# Nanobody mutants against a Pseudomonas I78 family inhibitor

A helix-borne glutamate stood out at this site on the target, a peptidase inhibitor I78 family protein from Pseudomonas. In the starting model, both CDR1 and CDR2 of the binder, a 116-residue nanobody, converged on it.

Target sequence: MNMGVSNPDHSGEPPMSIEKTTGQAIETCGTAMTDTQVNEAMQSLIGKTYTDAIRDELKQTTGRPVTGPADIVTRELNPQRINLRTDAQGVISGVDFG

Starting nanobody: QVQLVESGGGLVRTGGSLRLSCAASGSISKIQSVKWYRQAPGLQREWIATILRMGLALYASSVEGRFTGSRENEETVYLYLNNLEPEDTAVYYCEVRLINSRVSYWGQGTQVTVSS

The predicted pose of the binder on its target:
Amino acid sequence: MNMGVSNPDHSGEPPMSIEKTTGQAIETCGTAMTDTQVNEAMQSLIGKTYTDAIRDELKQTTGRPVTGPADIVTRELNPQRINLRTDAQGVISGVDFG
Amino acid sequence: QVQLVESGGGLVRTGGSLRLSCAASGSISKIQSVKWYRQAPGLQREWIATILRMGLALYASSVEGRFTGSRENEETVYLYLNNLEPEDTAVYYCEVRLINSRVSYWGQGTQVTVSS
């Protein structure tokens, strides 16, 4: 029987029961970022050279689909999808949603 | 068993600085990324920063320019809190994602108190 997380609510709130003084961690699902949080976070990336590693880490960090400048984008609108834009030199210049 | 050690909180005056640390230890202690949150009494938890595996840091607008995240090594991440204001008073938490893990791990939090 695995040590379970007793409060695995994924509504963006961490469990209040994670007060272990020994530093023992409690596993939870990752928290998805809102559009506002993503937009603020992406301002920190403006000016950095794009790499696929950045896209892949952002997928994990935001909990949302992320596309880079060379990725094939489906015709479907997806409000959760984060699309990274780059300039001609491959430097991240902005972010779009959809 | 993964263990997280948060440290660096304390009482400082307005304009002061603190360095928070979030360190993971255990059999697979390499950090993929760290998210920092804070929660003031009576308020919802606020995301404030994310430090990526490659060392880049992402910030909420409320702290950008004042807070700096850095990756010290594969096991430790720092969050430097500068020009602190009373509104920064909160419990600060780190949420750690380890390499090759689908889940996150939470620390117990460290108190930061900024007096006017």

All structures were computer models, and the effects on binding were predicted from them rather than measured. Residues are numbered sequentially along each chain and belong to the nanobody unless marked as the target's.

The glutamate was target E57. CDR2 lay across the helical surface around it, from target A41 to T61, while CDR3 ran along a target loop containing A25, E27 and T28. A script chose the mutations, and each mutant was compared with the baseline, meaning the best design up to that point.

## 1. L52V

Variant L52V behaved in the model as a severely compromised binder. In CDR2, L52 had rested against target E57 and T61, and with valine the nanobody could not be placed reliably. Valine is also hydrophobic, but it branches right beside the backbone, a shape that may have fitted poorly against the helix. Leucine was kept.

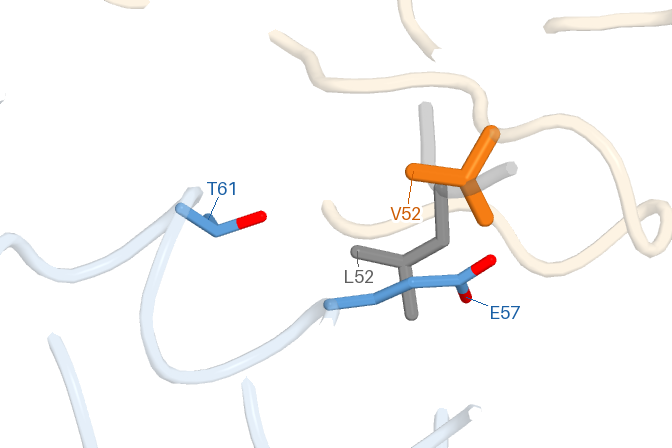
L52V beside target E57 and T61, with the old side chain in gray, the new one in orange and target residues in blue. Only one of the repeated predictions is pictured each time, with dashes for its possible hydrogen bonds; the text counts only contacts that most of the models share.

## 2. E95Q

With E95Q in place, predicted binding fell. E95 in CDR3 had only grazed the target loop from T28 to T31, yet the mutant had no convincing bound arrangement. Such faint contacts did not explain the loss. Glutamine keeps the size and removes the charge, so the charge may have mattered, and glutamate stayed.

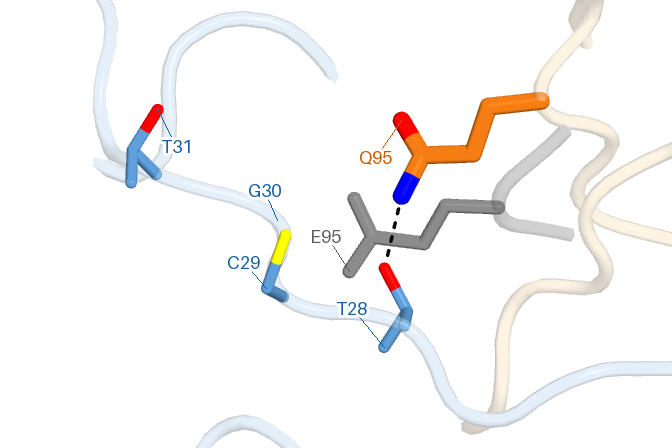
E95Q near target T28, C29, G30 and T31.

## 3. Y105N

Y105N was predicted to leave binding about unchanged. The CDR3 tyrosine had lain against target A25 and E27, whereas asparagine found no lasting partner. The nanobody shifted, and T50 lost touch with target T61. The ring's contacts apparently contributed little, but with no gain the starting design remained the baseline.

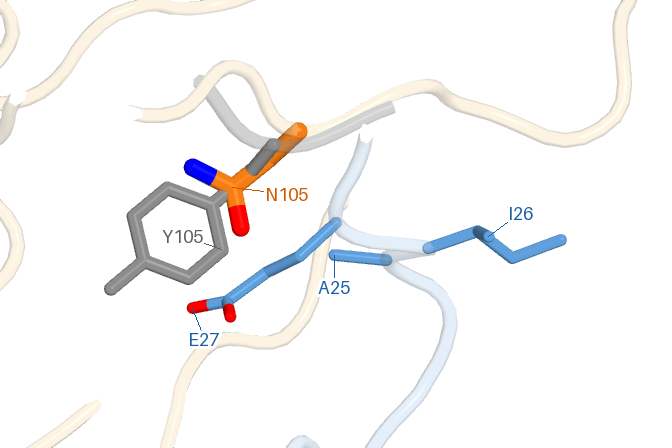
Y105N alongside target A25, I26 and E27.

## 4. L52I

If the binder took on L52I, its engagement with the target was expected to be badly impaired. Leucine's packing against target E57 and T61 gave way to an uncertain placement of the whole nanobody. Isoleucine matches leucine in size but branches early, like valine, which pointed to shape as the problem. The mutation was dropped.

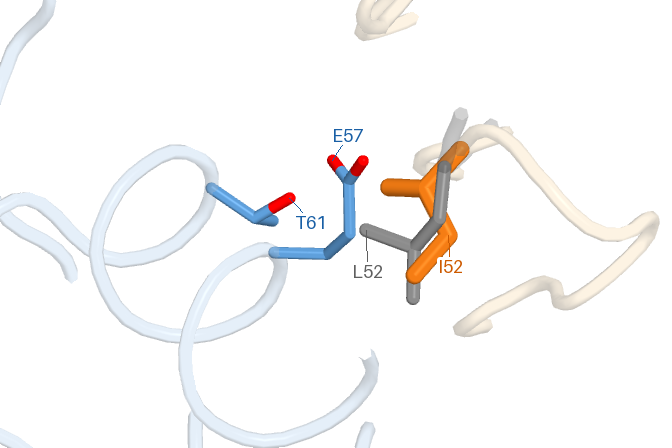
L52I next to target E57 and T61.

## 5. L56N

The L56N mutant was modelled as a compromised binder. L56 in CDR2 had leaned on target L45 and K48, and no dependable complex emerged with asparagine. A leucine and the hydrocarbon stem of a lysine offer a greasy surface, which a short polar amide probably covered poorly. The baseline kept L56.

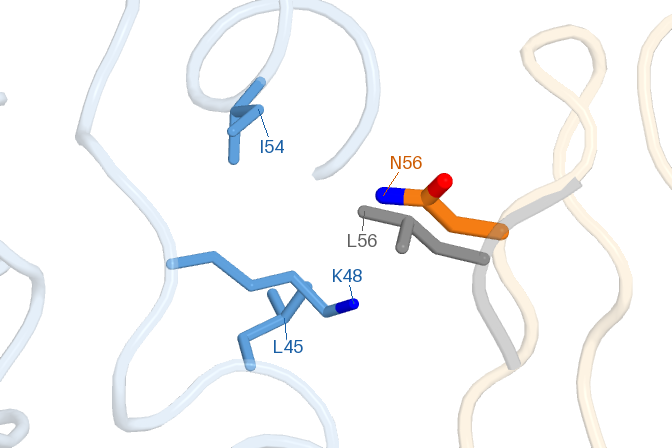
L56N with target L45, K48 and I54.

## 6. S33F

With S33F in place, computed binding rose. The CDR1 serine had hardly reached target T61, while phenylalanine packed against both target Q60 and T61. The ring probably covered helix surface that serine had left open. The gain came even though L4 parted from target A25 and W106 lost its hydrogen bond and packing with target T28. This mutant became the baseline.

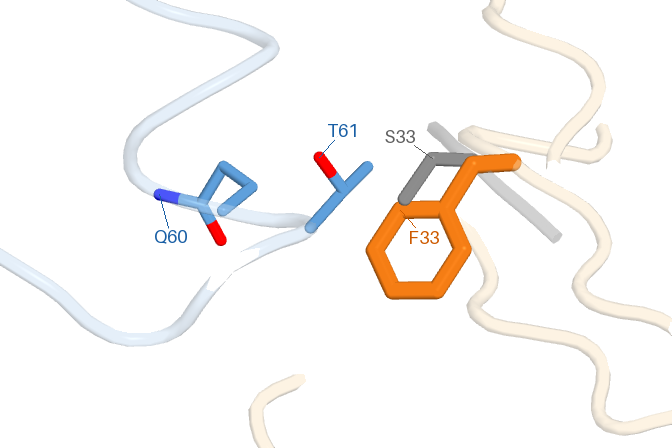
S33F beside target Q60 and T61.

## 7. S104T

S104T was predicted to strengthen binding. In the baseline, this CDR3 serine only brushed the target loop. Threonine paired backbone to backbone with target T28, made a further hydrogen bond to that residue, and both packed against target G30 and bonded to its backbone. Elsewhere, Q1 engaged target Q24 and L4 returned to target A25.

Threonine keeps the hydroxyl and favors an extended backbone, which may have aligned CDR3 with the loop. S104T was carried forward with S33F.

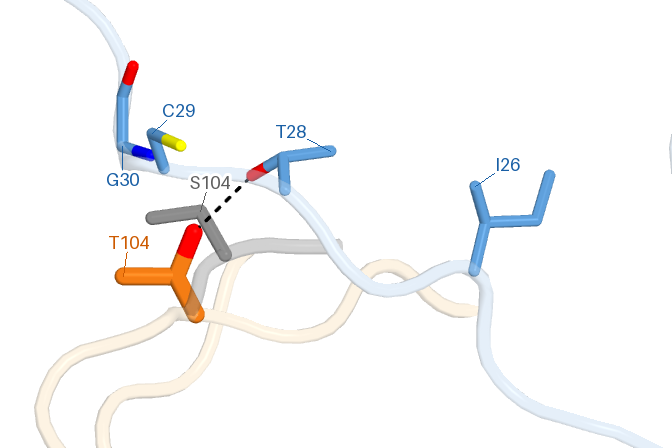
S104T along target I26, T28, C29 and G30.

## 8. L52A

Taking on L52A was expected to impair the binder's engagement. Alanine still touched target E57 but no longer reached target T61. R53 gained packing on target E57, and L56 on target E57 and L58. Meanwhile M54 left target I54, the binder's L58 left target S44, and E95 lost a hydrogen bond to the target T31 backbone.

Unlike valine and isoleucine, alanine allowed a defined complex, suggesting that a gap here was easier to accommodate than an early branch. Leucine was retained.

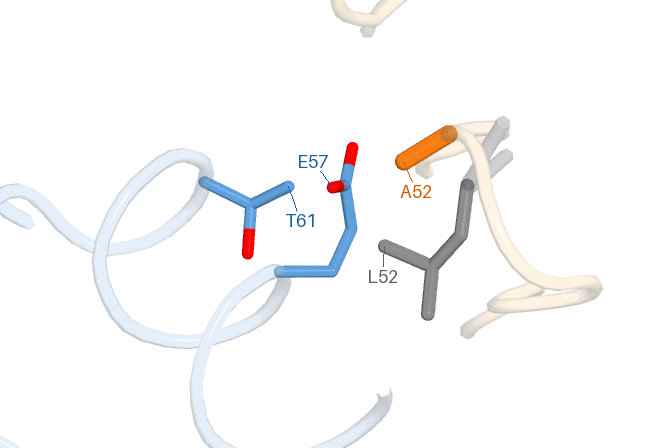
L52A facing target E57 and T61.

## 9. L52P

Variant L52P came out of the modelling as a far poorer binder. Where leucine had met target E57 and T61, proline left no trustworthy binding geometry. Its ring restricts the backbone and removes an amide hydrogen, so it may have distorted CDR2. The baseline did not change.

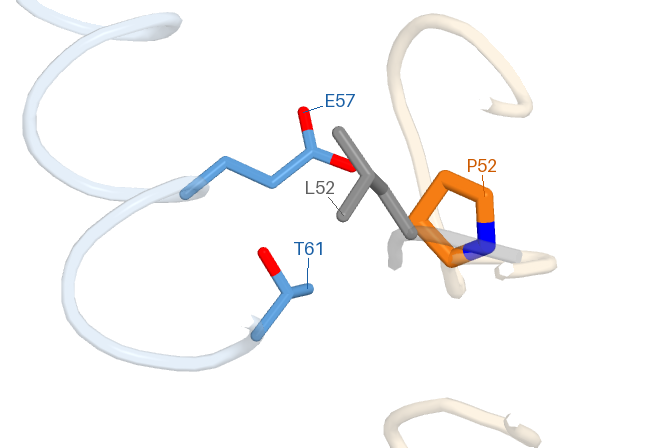
L52P near target E57 and T61.

## 10. Y105F

With Y105F in place, predicted binding stayed roughly level. Phenylalanine held on to target A25 but not target E27. As the nanobody shifted, E95 gained packing on target T31, Q1 let go of target Q24, and V2 lost its backbone pairing with target A25. Together with Y105N, this suggested that neither hydroxyl nor ring was essential. The mutation was not adopted.

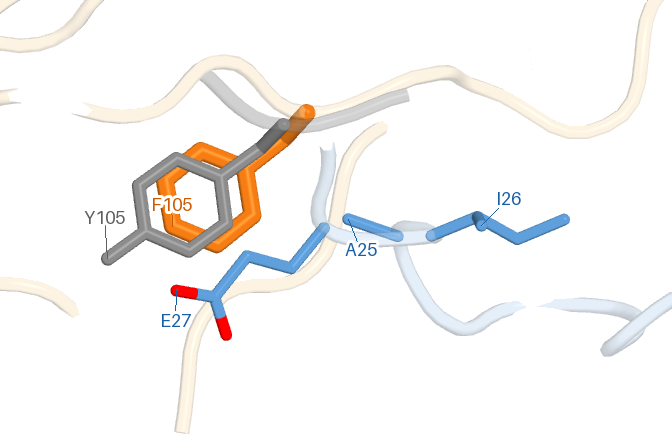
Y105F beside target A25, I26 and E27.

## 11. F33H

F33H was predicted to make little difference to binding. Histidine lay against target Q60 and T61 as phenylalanine had. The nanobody moved, Q32 replaced R97 as a hydrogen-bond partner of target Q60, and Q1 detached from target Q24. A flat ring seemed to suffice here, even a polar one. F33 stayed in the baseline.

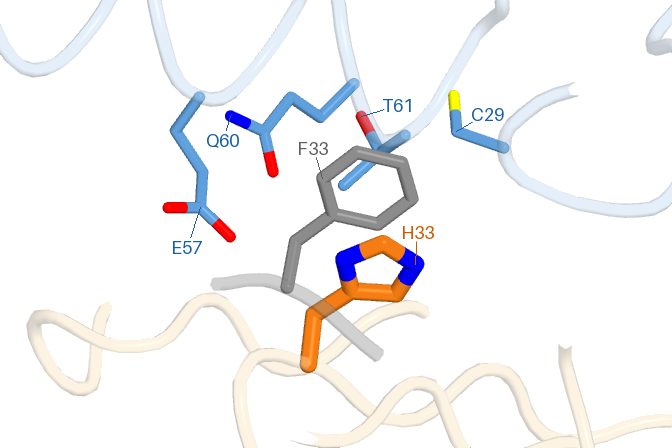
F33H among target C29, E57, Q60 and T61.

## 12. V103A

If the binder took on V103A, its engagement was expected to be preserved. Both side chains at this CDR3 position touched target E27, so valine's extra methyl groups appeared dispensable. Q1 lost its contacts with target Q24, and L56 its packing on target L45, at no evident net cost. Valine was kept.

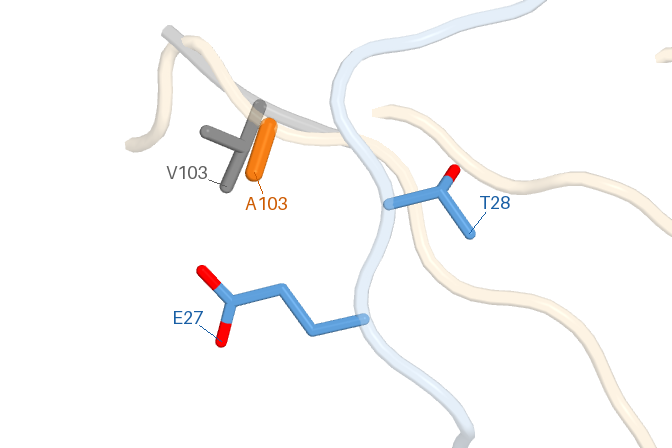
V103A next to target E27 and T28.

## 13. Y59L

Variant Y59L behaved in the model as an improved binder. This CDR2 position hydrogen-bonded to target S44 through its backbone, both before and after. L56 lost contact with target L45 and R97 its bond to target Q60, so the contacts did not account for the gain. A smaller side chain may have let CDR2 settle more comfortably. Y59L joined S33F and S104T in the baseline.

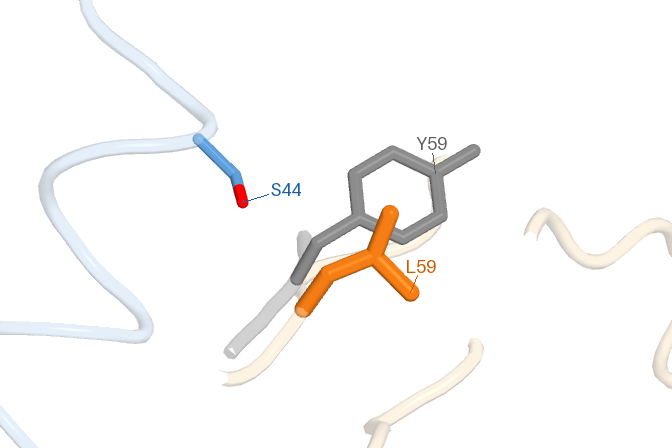
Y59L beside target S44.

## 14. L59W

With L59W in place, computed binding dropped. The backbone bond to target S44 survived, but the nanobody changed position. L56 gained packing on target L45 and I54, while S61 lost its packing on target E40 and V103 on target T28. Since leucine had also outperformed tyrosine, a bulky aromatic here may have disturbed how the binder sat. L59 was retained.

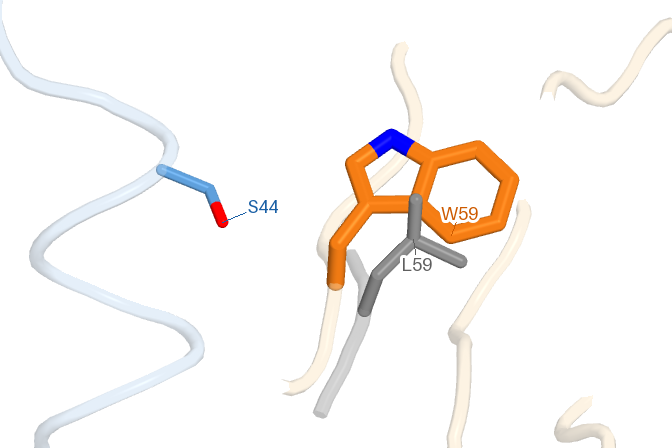
L59W near target S44.

## 15. L58R

L58R was predicted to weaken binding sharply. The binder's L58, in CDR2, had nestled against target A41, S44 and L45, and the arginine mutant had no credible bound position. That largely nonpolar patch of helix probably offered neither room for a long side chain nor compensation for burying its charge. The mutation was discarded.

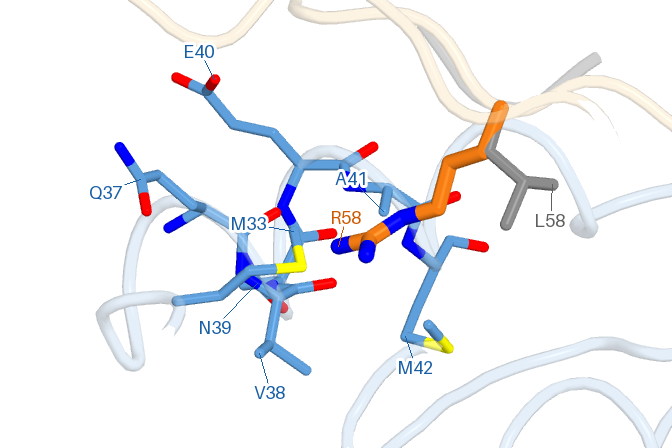
L58R laid onto the earlier design's pose, with target M33 and Q37 through M42.

## 16. V103I

On taking up V103I, the binder was expected to engage the target about as well as before. Valine had touched target E27 and T28 in this baseline, and isoleucine kept only the former as the nanobody shifted. With both a smaller and a larger aliphatic residue tolerated, the position did not appear to demand a close fit. The baseline kept valine.

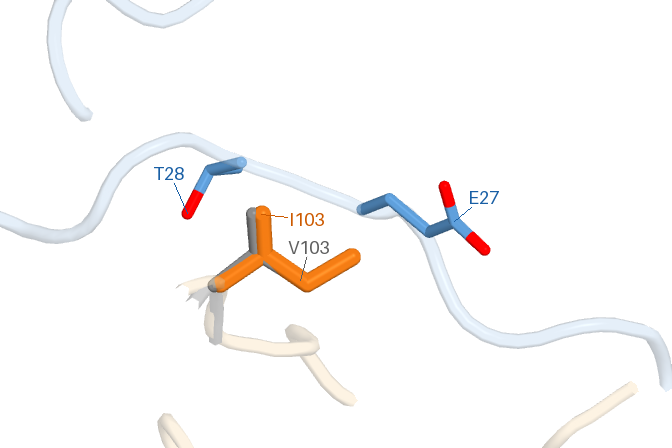
V103I by target E27 and T28, with the old binder laid onto the new pose.

## 17. L52R

The L52R mutant was modelled as a greatly weakened binder. Leucine had rested on target E57, and with arginine the model settled on no reliable complex. A salt bridge to the glutamate might have looked plausible, but a nearby opposite charge helps only if the geometry allows it. Arginine was probably too long and polar for this spot, and L52 stayed.

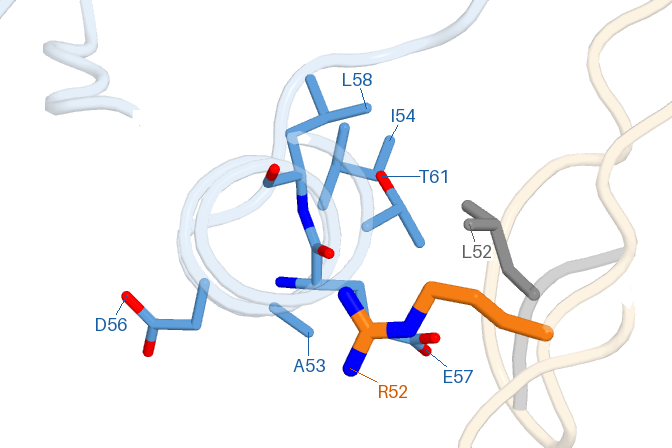
L52R laid onto the earlier design's pose, among target A53, I54, D56, E57, L58 and T61.

## 18. F33N

With F33N in place, predicted binding declined. Asparagine still touched target T61 and added a hydrogen bond to target E57, but gave up the packing on target Q60. The nanobody shifted, E95 gained packing on target T31, and M54 lost both its backbone bond and its packing with target E57. The new hydrogen bond apparently could not replace what a ring had supplied, so F33 was kept.

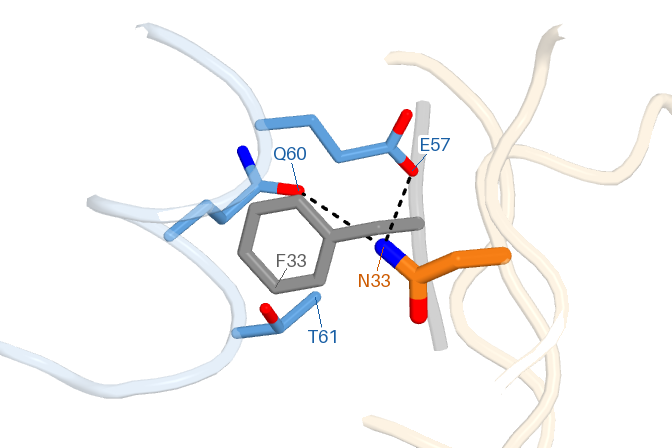
F33N with target E57, Q60 and T61.

## The final design

The best design overall was mutant 13, carrying S33F, Y59L and S104T. It was predicted to bind far better than the starting nanobody, although its interface was modelled with only moderate confidence.

Final nanobody: QVQLVESGGGLVRTGGSLRLSCAASGSISKIQFVKWYRQAPGLQREWIATILRMGLALLASSVEGRFTGSRENEETVYLYLNNLEPEDTAVYYCEVRLINSRVTYWGQGTQVTVSS

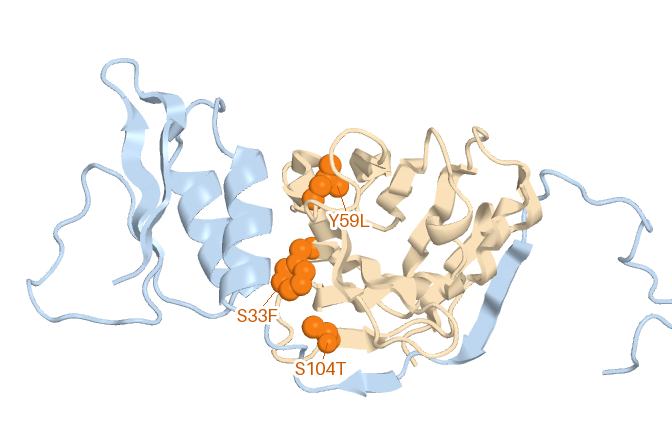
The whole final complex, with the target in pale blue, the binder in pale orange and the side chains changed by S33F, Y59L and S104T as orange spheres.

## What the predictions favored

On the target's helices, the predictions favored well-shaped hydrophobic side chains in CDR2: L52 against target E57, L56 against target K48, and L58 against target A41, S44 and L45. Position 33 did best with a ring, phenylalanine or histidine, over target Q60 and T61. At position 59, which bonded through its backbone, leucine was preferred to tyrosine or tryptophan.

Along the target's loop, they favored threonine at 104, hydrogen-bonded to target T28 and G30, and glutamate over glutamine at 95, which in the final model bonded to target T31. Positions 103 and 105 tolerated every replacement tried. The framework also took part, with W47 against target M33, Q37 and A41, and the binder's N-terminal backbone paired with target E19, T21 and A25, but no mutant tested those positions.

The changes to avoid, by these predictions, were valine, isoleucine, proline or arginine at 52 and arginine at 58. Less severe but still unfavorable were alanine at 52, asparagine at 33 or 56, glutamine at 95 and tryptophan at 59.